What a bacterial hydrolase-like surface asks of a small binder

The target is a KANL3/Tex30 alpha/beta hydrolase-like domain-containing protein from Bacteria, and the binder is a minibinder of 63 residues. Every structure and every binding effect below is computed, not measured.

Target sequence: MIGELGSDGLVIGGKSMGGRMASLVADECEVAGLVCLGYPFHPPAKPEKTRTEHLAGLVTPTLVVQGDRDRFGTPEEVAGYELSGSIHVHWIPDGDHDLVPRKRSGRTAEQNWVEATEEILGFLNRIVG

Starting binder sequence: MTDEEIAALLRRTVLGKIARLAGIDPDDPRNASRFSSESSDDYVLVTLEGDDGMSFAVLLRRR

Predicted complex (target, then binder):
């Protein structure tokens, strides 16, 4: 069915758990790319309960756009995970789970969303562009 | 294929697999309003709205 469309132009993704669910079917569906906004690497209160096992073998080119203050996975935590070489994590400065920065950071939510959008567009151009 | 036919196929295949994983039966008419599509000369996009702010998307880029 999906092979009739040719999957080389097909990209899937989602926000938070939506991105995780998309990541679980990406390789099976042979899509050209996956975009996750705020991947929920673990519950905020339970960092040992990771949701990363399938990511180690993921072959689909993947962009994760993540706030560096995201309680679902910080840069320090993610640096210790075994992630496939097909996965690139872009860290949005001072962004929380919704990429919203603190006022004292000097950044705005709009600036963070523009940066996220630019990263996503660049990724899409590289893989289907 | 028409844009509507492409969107229906994406909904039945990739997005349907994601919906079932999220506990959303894509064949249940009560969930029809969670799906939406849009298209242009360059793409067909189908989205699915889950619960609690979850969202999913499938984009087919045309070449």
């Amino acid at each position: 069915m999906i092979g009739e469309l040719g999957s080389d132009g097909l990209v899937i993704g989602g926000k938070s758990m939506g991105g995780r669910m998309a990541s679980l079917v990406a390789d099976e569906c042979e899509v050209a790319g996956l975009v996750c906004l705020g991947y929920p690497f673990h519950p905020p209160a339970k960092p040992e309960k990771t949701r990363t096992e399938h990511l180690a073998g993921l072959v689909t080119p993947t962009l994760v756009v993540q706030g560096d203050r995201d309680r679902f996975g910080t840069p320090e935590e993610v640096a210790g995970y075994e992630l496939s070489g097909s996965i690139h994590v872009h860290w949005i400065p001072d962004g929380d789970h919704d990429l919203v920065p603190r006022k004292r950071s000097g950044r705005t939510a709009e600036q963070n969303w523009v940066e996220a959008t630019e990263e996503i567009l660049g990724f899409l151009n590289r893989i289907v562009g | 294929m028409t844009d509507e036919e492409i969107a229906a196929l994406l909904r039945r295949t990739v997005l349907g697999k994601i919906a079932r994983l999220a506990g959303i039966d894509p064949d249940d008419p009560r969930n029809a309003s969670r799906f939406s599509s849009e298209s242009s000369d360059d793409y067909v996009l189908v989205t699915l709205e889950g619960d609690d702010g979850m969202s999913f998307a499938v984009l087919l880029r045309r070449r």

The site on the target combines a strand (Leu10 to Lys15), the helix after it (Met17 to Val25), the nearby Glu28 and Cys29, the N-terminal loop (Met1 to Leu5), and Leu124 and Val128 near the C-terminus. The binder meets it with two elements. Its first helix lays Val14, Ile18 and Leu21 against greasy target residues, while binder Lys17 forms a salt bridge with target Glu28. Its third strand pairs with the target strand: the backbones of binder Ser55, Ala57, Leu59 and Arg61 hydrogen-bond with those of target Lys15, Gly13, Val11 and Gly9. In each question below, the variant is compared with the template, the best design so far.

1. What happens when the starting design takes I6V, I18Y and L60F together? In the template, Ile18 on the helix packs against target Met21, Ala22 and Val25, Leu60 on the strand covers target Gly9 and Leu10, and Ile6 has no steady partner. Predicted affinity decreases, and the template stays as it is. The model finds no reliable placement for the variant, so there are no new contacts to read. One possible reason is that tyrosine's bulk and polar hydroxyl suit the greasy patch around Met21 poorly, but the three mutations cannot be separated.

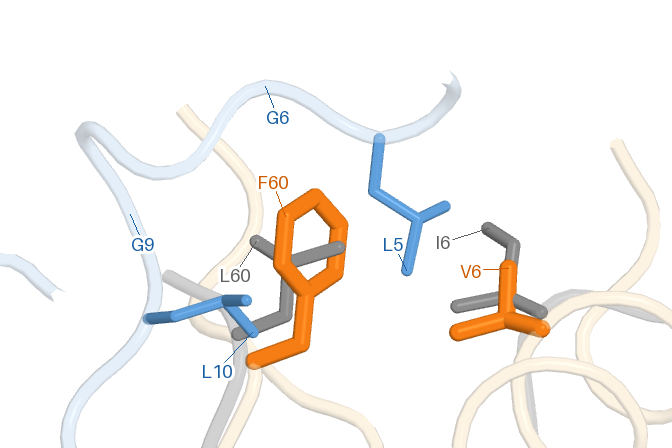
Close-up of L60F and I6V near target Leu5, Gly6, Gly9 and Leu10, with the old side chains gray, the new ones orange and the target's residues blue. Here and below, any dashes link polar atoms that lie close in one sampled model; the description keeps to bonds found in a majority of the models.

2. Would L9M, K17N and L60M serve the same template better? Leu9 rests on target Leu5, Lys17 pairs with target Glu28 and touches Cys29, and Leu60 lies over target Gly9 and Leu10. Again the predicted affinity decreases, and none of the three is kept. No dependable pose emerges. Asparagine carries no charge, so losing the attraction to Glu28 may contribute, though the other two mutations could matter as well.

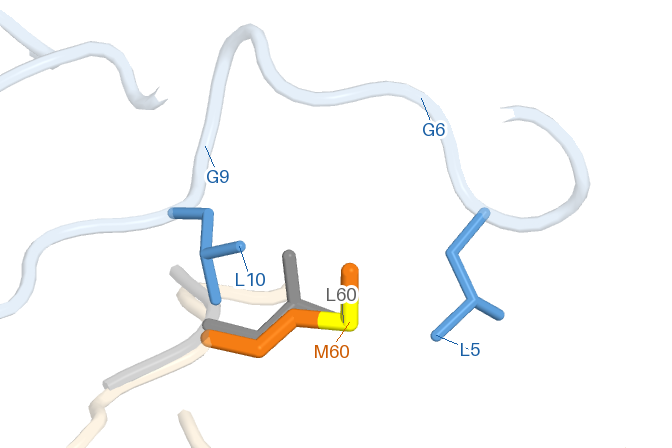
Close-up of L60M near target Leu5, Gly6, Gly9 and Leu10.

3. How does the template respond to V14M with L60V? Val14, on the helix, nestles against target Ile2 and Cys29, and Leu60 still covers target Gly9 and Leu10. This variant also shows a decrease in predicted affinity, and the template is unchanged. Its binding mode is left unresolved. Both mutations swap one greasy side chain for another, and the contacts do not explain the loss.

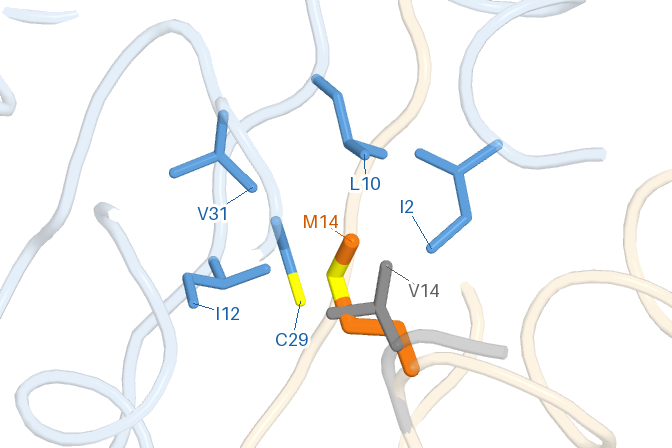
Close-up of V14M near target Ile2, Leu10, Ile12, Cys29 and Val31.

4. What if F56H is made alone? Phe56 sits on the strand, its ring against target Gly18 and Met21. Predicted affinity stays about level, so the template keeps its phenylalanine. His56 touches the same two residues, and its side chain adds a hydrogen bond to the backbone of Gly18. Elsewhere, binder Thr13 reaches target Ile2 and binder Arg61 hydrogen-bonds to target Asn125. Perhaps the polar gains only make up for a less greasy ring.

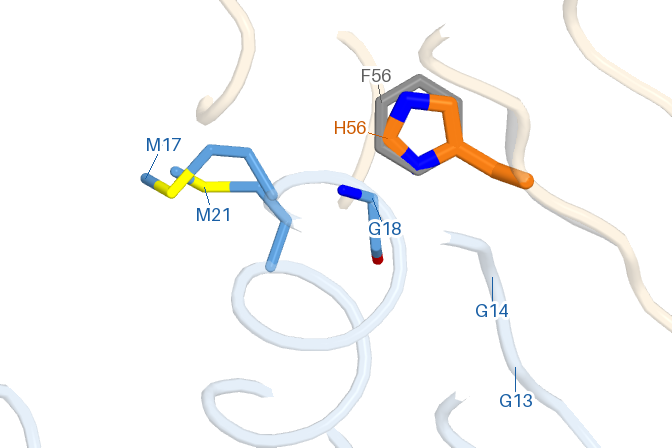
Close-up of F56H near target Gly13, Gly14, Met17, Gly18 and Met21.

5. What does L9E do by itself, placing a negative charge on the helix where Leu9 rests on target Leu5? Predicted affinity increases, and Glu9 joins the template. The new side chain still lies against Leu5, and no other contact is seen to change. The contacts therefore do not explain the gain, but since this is a single mutation, the credit is clearly its own.

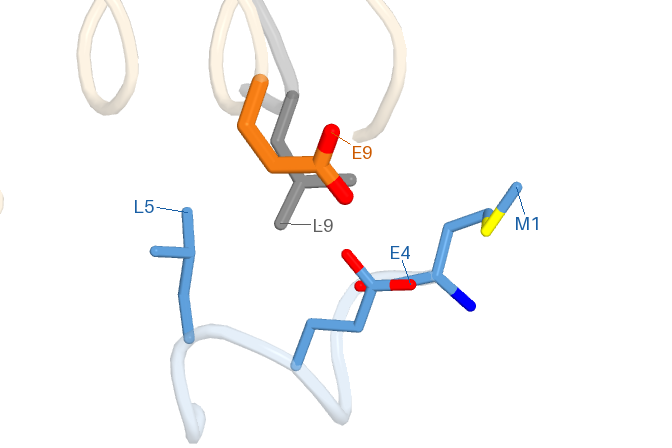
Close-up of L9E near target Met1, Glu4 and Leu5.

6. Now that Glu9 is in place, what follows from E9Y, R61Y and R63E? Glu9 touches target Leu5; Arg61 pairs its backbone with target Gly9 and lies on Val128; Arg63, in the tail, forms a salt bridge with target Asp8. Predicted affinity decreases sharply, and the template holds. The model cannot settle the variant on the surface. R63E turns an attraction to Asp8 into a likely repulsion, which may be part of the trouble, but the mutations are not tested apart.

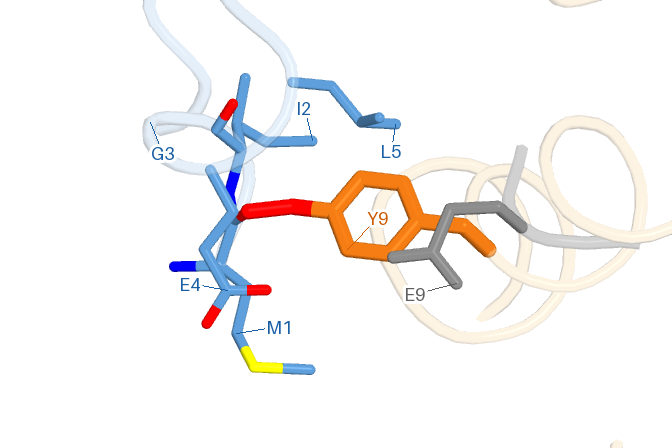
Close-up of E9Y near target Met1, Ile2, Gly3, Glu4 and Leu5.

7. Can the strand accept S55P together with L60H? Ser55 offers a backbone hydrogen bond to target Lys15, and Leu60 packs over target Gly9 and Leu10. Predicted affinity increases, and both mutations enter the template. The binder shifts: Pro55 lies on Gly18 without the Lys15 bond, while His60 gains a backbone hydrogen bond with Gly9 and packs on Val128. Binder Val14 and Phe56 now reach target Ile12, and binder Ala22 meets target Met21; in exchange, Phe56 leaves Gly18 and Met21, and Met54 leaves Met17. The closer helix packing may help, but the credit belongs to the pair.

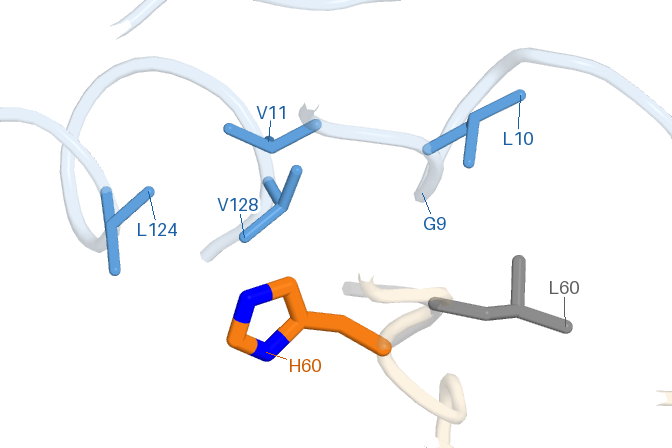
Close-up of L60H near target Gly9, Leu10, Val11, Leu124 and Val128.

8. What do M54E, A57E and V58H bring to that strand? In the new template, Met54 lies loosely near target Gly13 and Gly14, Ala57 is just within reach of Leu10, Val11 and Ile12, and Val58 both packs on Val11 and hydrogen-bonds with it through the backbone. The result is a large decrease in predicted affinity, so all three are dropped. No trustworthy pose is found. A charged Glu57 would probably be out of place beside so many greasy residues, though the blame cannot be divided.

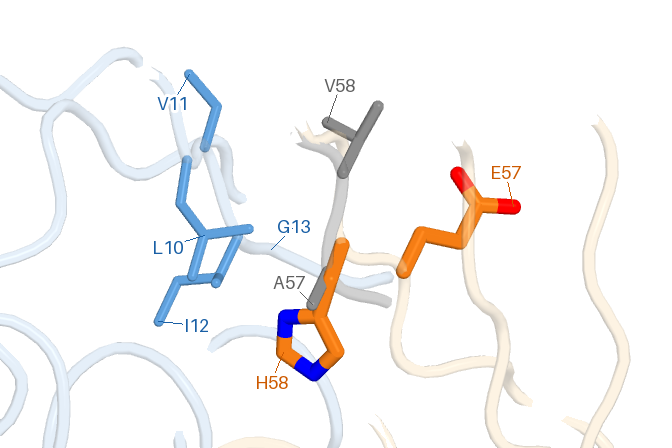
Close-up of V58H and A57E near target Leu10, Val11, Ile12 and Gly13.

9. Pro55 rests on target Gly18; what if P55L replaces it? Predicted affinity decreases by a large margin, and proline remains. Leu55 does recover the backbone hydrogen bond with Lys15, and after a shift in pose binder Val14 touches target Ile2, Lys17 touches Val25 and Met54 touches Met17. Yet Val14 and Phe56 lose Ile12, and Phe56 also gives up its backbone hydrogen bond with Gly13. Those losses may outweigh the regained link to Lys15.

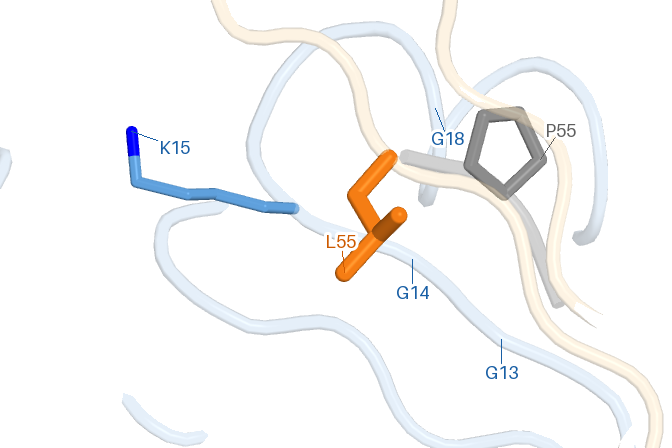
Close-up of P55L near target Gly13, Gly14, Lys15 and Gly18.

10. Does R30A, on the binder's second helix, matter when Arg30 has no steady contact with the target? Predicted affinity is essentially unchanged, and the template keeps its arginine. Ala30 touches nothing either. Binder Arg62 picks up a salt bridge with target Asp8, with no clear benefit. A neutral result fits a position away from the interface.

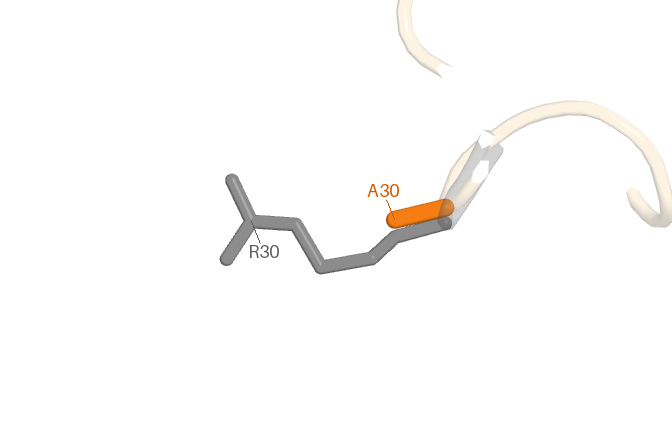
Close-up of R30A, with no target residue close enough to be drawn.

11. Would a smaller, polar side chain do at position 55, as in P55T, where proline lies against target Gly18? Predicted affinity decreases, and Pro55 stays. Thr55 makes the backbone hydrogen bond with Lys15, and in the shifted pose Phe56 returns to Gly18 and Met21 while Met54 returns to Met17. The helix pays for it: Val14 loses Ile12, and binder Ile18 and Ala22 both lose target Met21. That weaker greasy packing is a plausible reason.

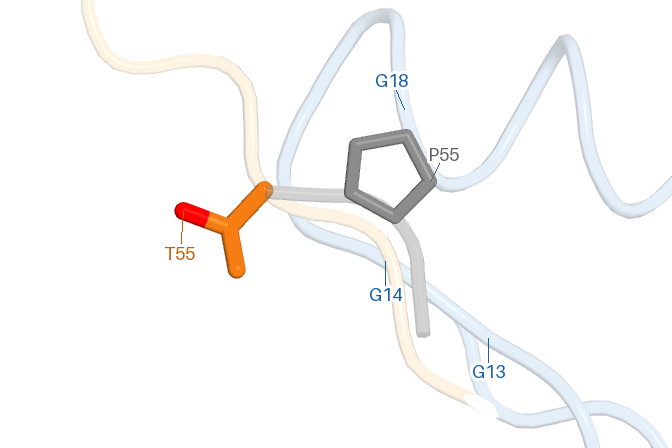
Close-up of P55T near target Gly13, Gly14 and Gly18.

12. What comes of S37T, M54D and F56M in one variant? Ser37, on the first strand, has no steady partner; Met54 hovers near target Gly13 and Gly14; Phe56 packs on Ile12, Gly13 and Gly14 and shares a backbone hydrogen bond with Gly13. Predicted affinity increases, and all three are carried forward. Thr37 still touches nothing steadily, Asp54 lies loosely near Lys15 to Gly18, and Met56 packs on Gly18 and Met21. The pose moves, so Pro55 trades Gly18 for a backbone bond with Lys15, Val14 trades Ile12 for Ile2, Ile18 gains Ile12, and Val58 loses its bond with Val11. Flexible, greasy Met56 may suit the Met21 patch, but no mutation is isolated here.

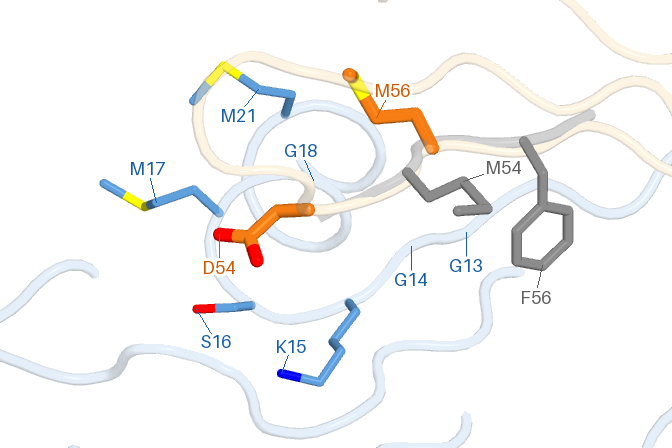
Close-up of F56M and M54D near target Gly13, Gly14, Lys15, Ser16, Met17, Gly18 and Met21.

13. What if E9G and M56W are introduced together? Glu9 lies on target Leu5, and Met56 on Gly18 and Met21. Predicted affinity decreases greatly, leaving the template as it was. Gly9 comes only loosely near Met1. Trp56 keeps Gly18, adding a side-chain hydrogen bond to its backbone, but no longer packs on Met21, and binder Ile18 loses both Ile12 and Met21. Reduced greasy contact is a likely factor, whichever mutation causes it.

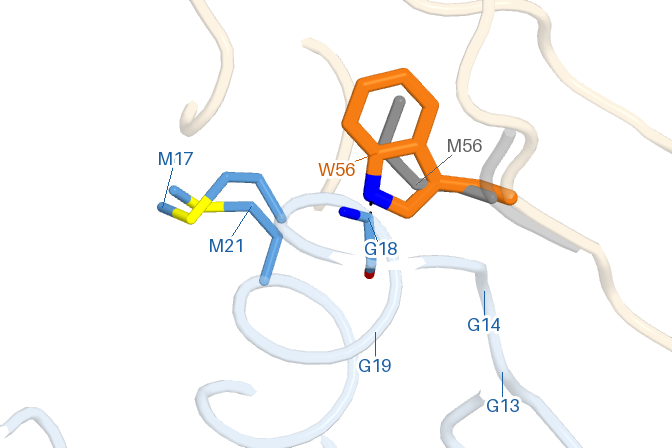
Close-up of M56W near target Gly13, Gly14, Met17, Gly18, Gly19 and Met21.

14. Can two small residues, through D54G and P55A, stand in for Asp54, loosely placed near target Lys15 to Gly18, and Pro55, which packs on Lys15 and hydrogen-bonds with it through the backbone? Predicted affinity holds about steady, and the template is not replaced. Gly54 takes up the backbone bond with Lys15, Ala55 rests on Gly18, and binder Asp52 gains a backbone bond and packing with Met17. Against that, Met56 loses Gly18, Ile18 loses Ile12, and Val14 swaps Ile2 for Ile12. Gains and losses may roughly cancel.

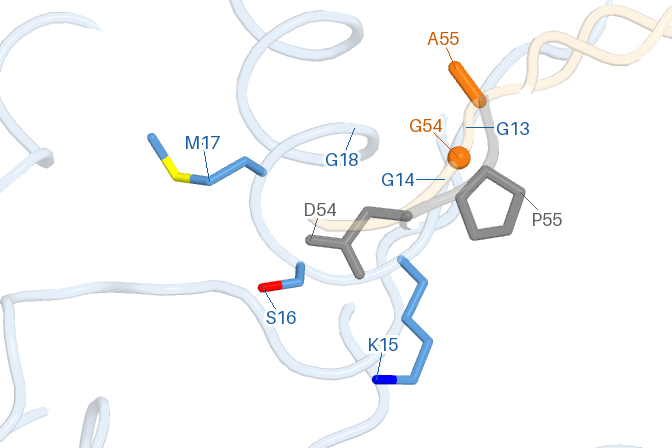
Close-up of D54G and P55A near target Gly13, Gly14, Lys15, Ser16, Met17 and Gly18.

15. How does the template take T13I and R61V? Thr13, on the helix, touches target Ile2, while Arg61 pairs its backbone with Gly9 and packs along Val128. Predicted affinity falls steeply, and both original residues stay. The model gives no arrangement that can be trusted, so the contacts cannot show which mutation does the harm, or how.

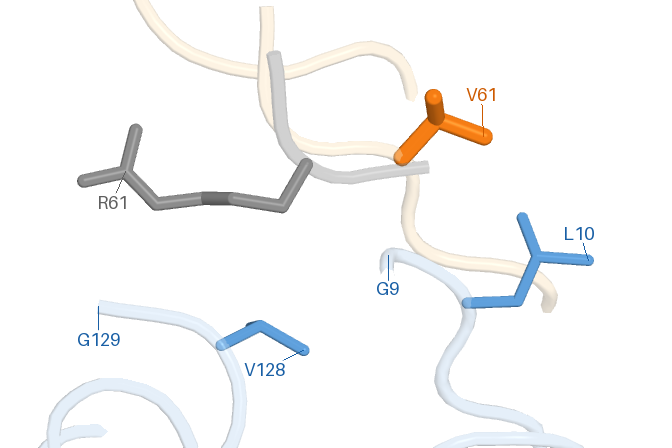
Close-up of R61V near target Gly9, Leu10, Val128 and Gly129, with the variant laid onto the earlier design's pose.

16. What about E9Y, K17H and R61K? Glu9 touches target Leu5, Lys17 holds its salt bridge with Glu28 and packs on Cys29, and Arg61 has its backbone bond with Gly9 and its packing on Val128. Predicted affinity decreases, and the template is retained. Tyr9 gains plenty: a side-chain hydrogen bond to the backbone of Met1 and packing on Ile2, Glu4 and Leu5. Lys61 keeps both of arginine's contacts. His17, however, has only a hydrogen bond to Glu28 and packs on Val25 instead of Cys29, and Thr13 loses Ile2. The weaker charge pairing at Glu28 may be a cause, but the test is a combined one.

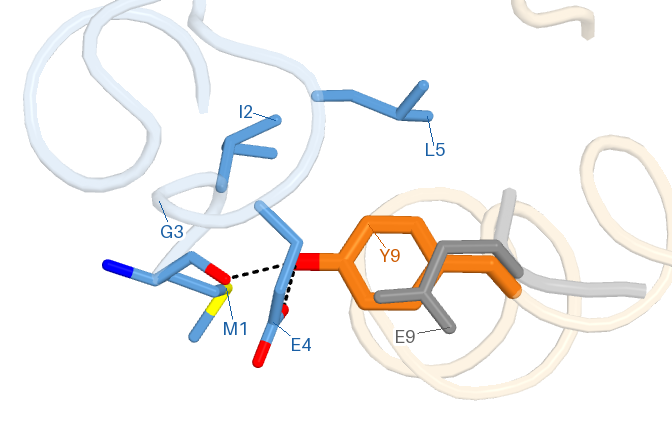
Close-up of E9Y near target Met1, Ile2, Gly3, Glu4 and Leu5.

17. Finally, does L59F help, when Leu59 contributes a backbone hydrogen bond with target Val11? Predicted affinity barely moves, and leucine stays. Phe59 keeps that bond and also packs on Val11, Leu124 and Val128. Why this extra greasy contact brings no predicted gain is not evident from the contacts.

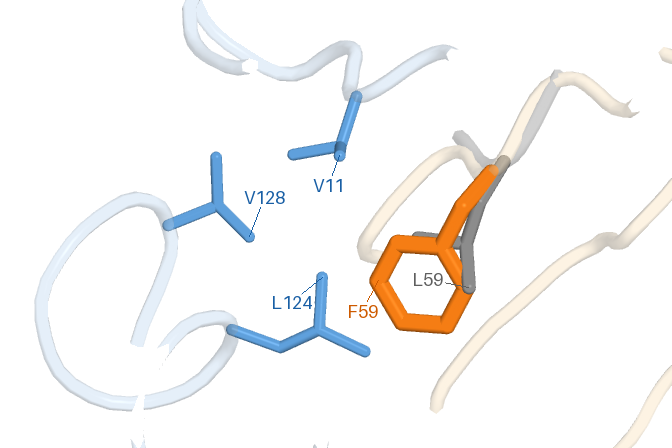
Close-up of L59F near target Val11, Leu124 and Val128.

The best design overall is therefore the template that carries L9E, S37T, M54D, S55P, F56M and L60H, with a predicted affinity far above that of the starting design.

Final binder sequence: MTDEEIAAELRRTVLGKIARLAGIDPDDPRNASRFSTESSDDYVLVTLEGDDGDPMAVLHRRR

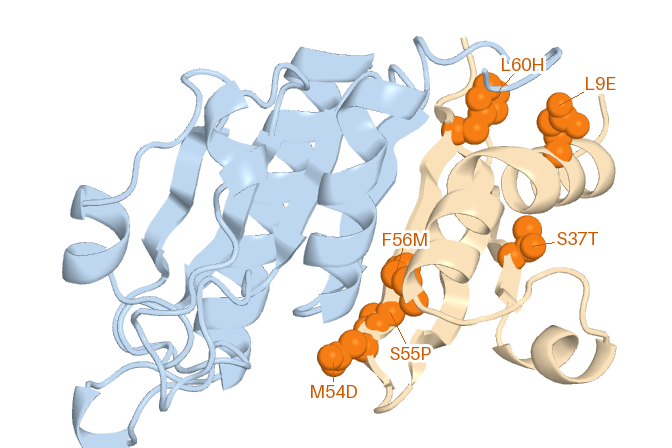
The whole final complex, with the target pale blue, the binder pale orange and the side chains that differ from the start shown as orange spheres.

What does this target want from a binder? The predictions favor a helix with a greasy face, Val14, Ile18 and Leu21, against target Ile2, Met21, Ala22, Leu24 and Val25, with a positive Lys17 facing Glu28. Variants that change Val14, Lys17 or Ile18 all do worse, though always alongside other mutations. At position 9, glutamate has the clearest support, because it improves on leucine alone; the combinations with tyrosine or glycine there fare worse.

The strand needs its backbone pairing with Gly9 to Lys15, but those bonds are not enough, as P55L and P55T show. Proline is favored at 55, with alanine tolerated when glycine is at 54. Position 56 calls for a side chain that can rest on Gly18 and Met21: methionine belongs to the best design, histidine matches phenylalanine in the starting one, and tryptophan appears only in a poor pair. Histidine at 60 and aspartate at 54 come from successful combinations, so their own shares are unknown. Position 59 accepts leucine or phenylalanine. Arg61 is best kept, since every variant that changes it loses predicted affinity, again in company.

The predictions advise against placing charge on the strand beside Leu10, Val11 and Ile12, reversing the charge that faces Asp8, or weakening the pairing with Glu28, with the caution that each of these warnings rests on combined mutations. They also suggest that counting contacts is a poor guide: Tyr9 and Phe59 both gain contacts, and neither variant improves on its template.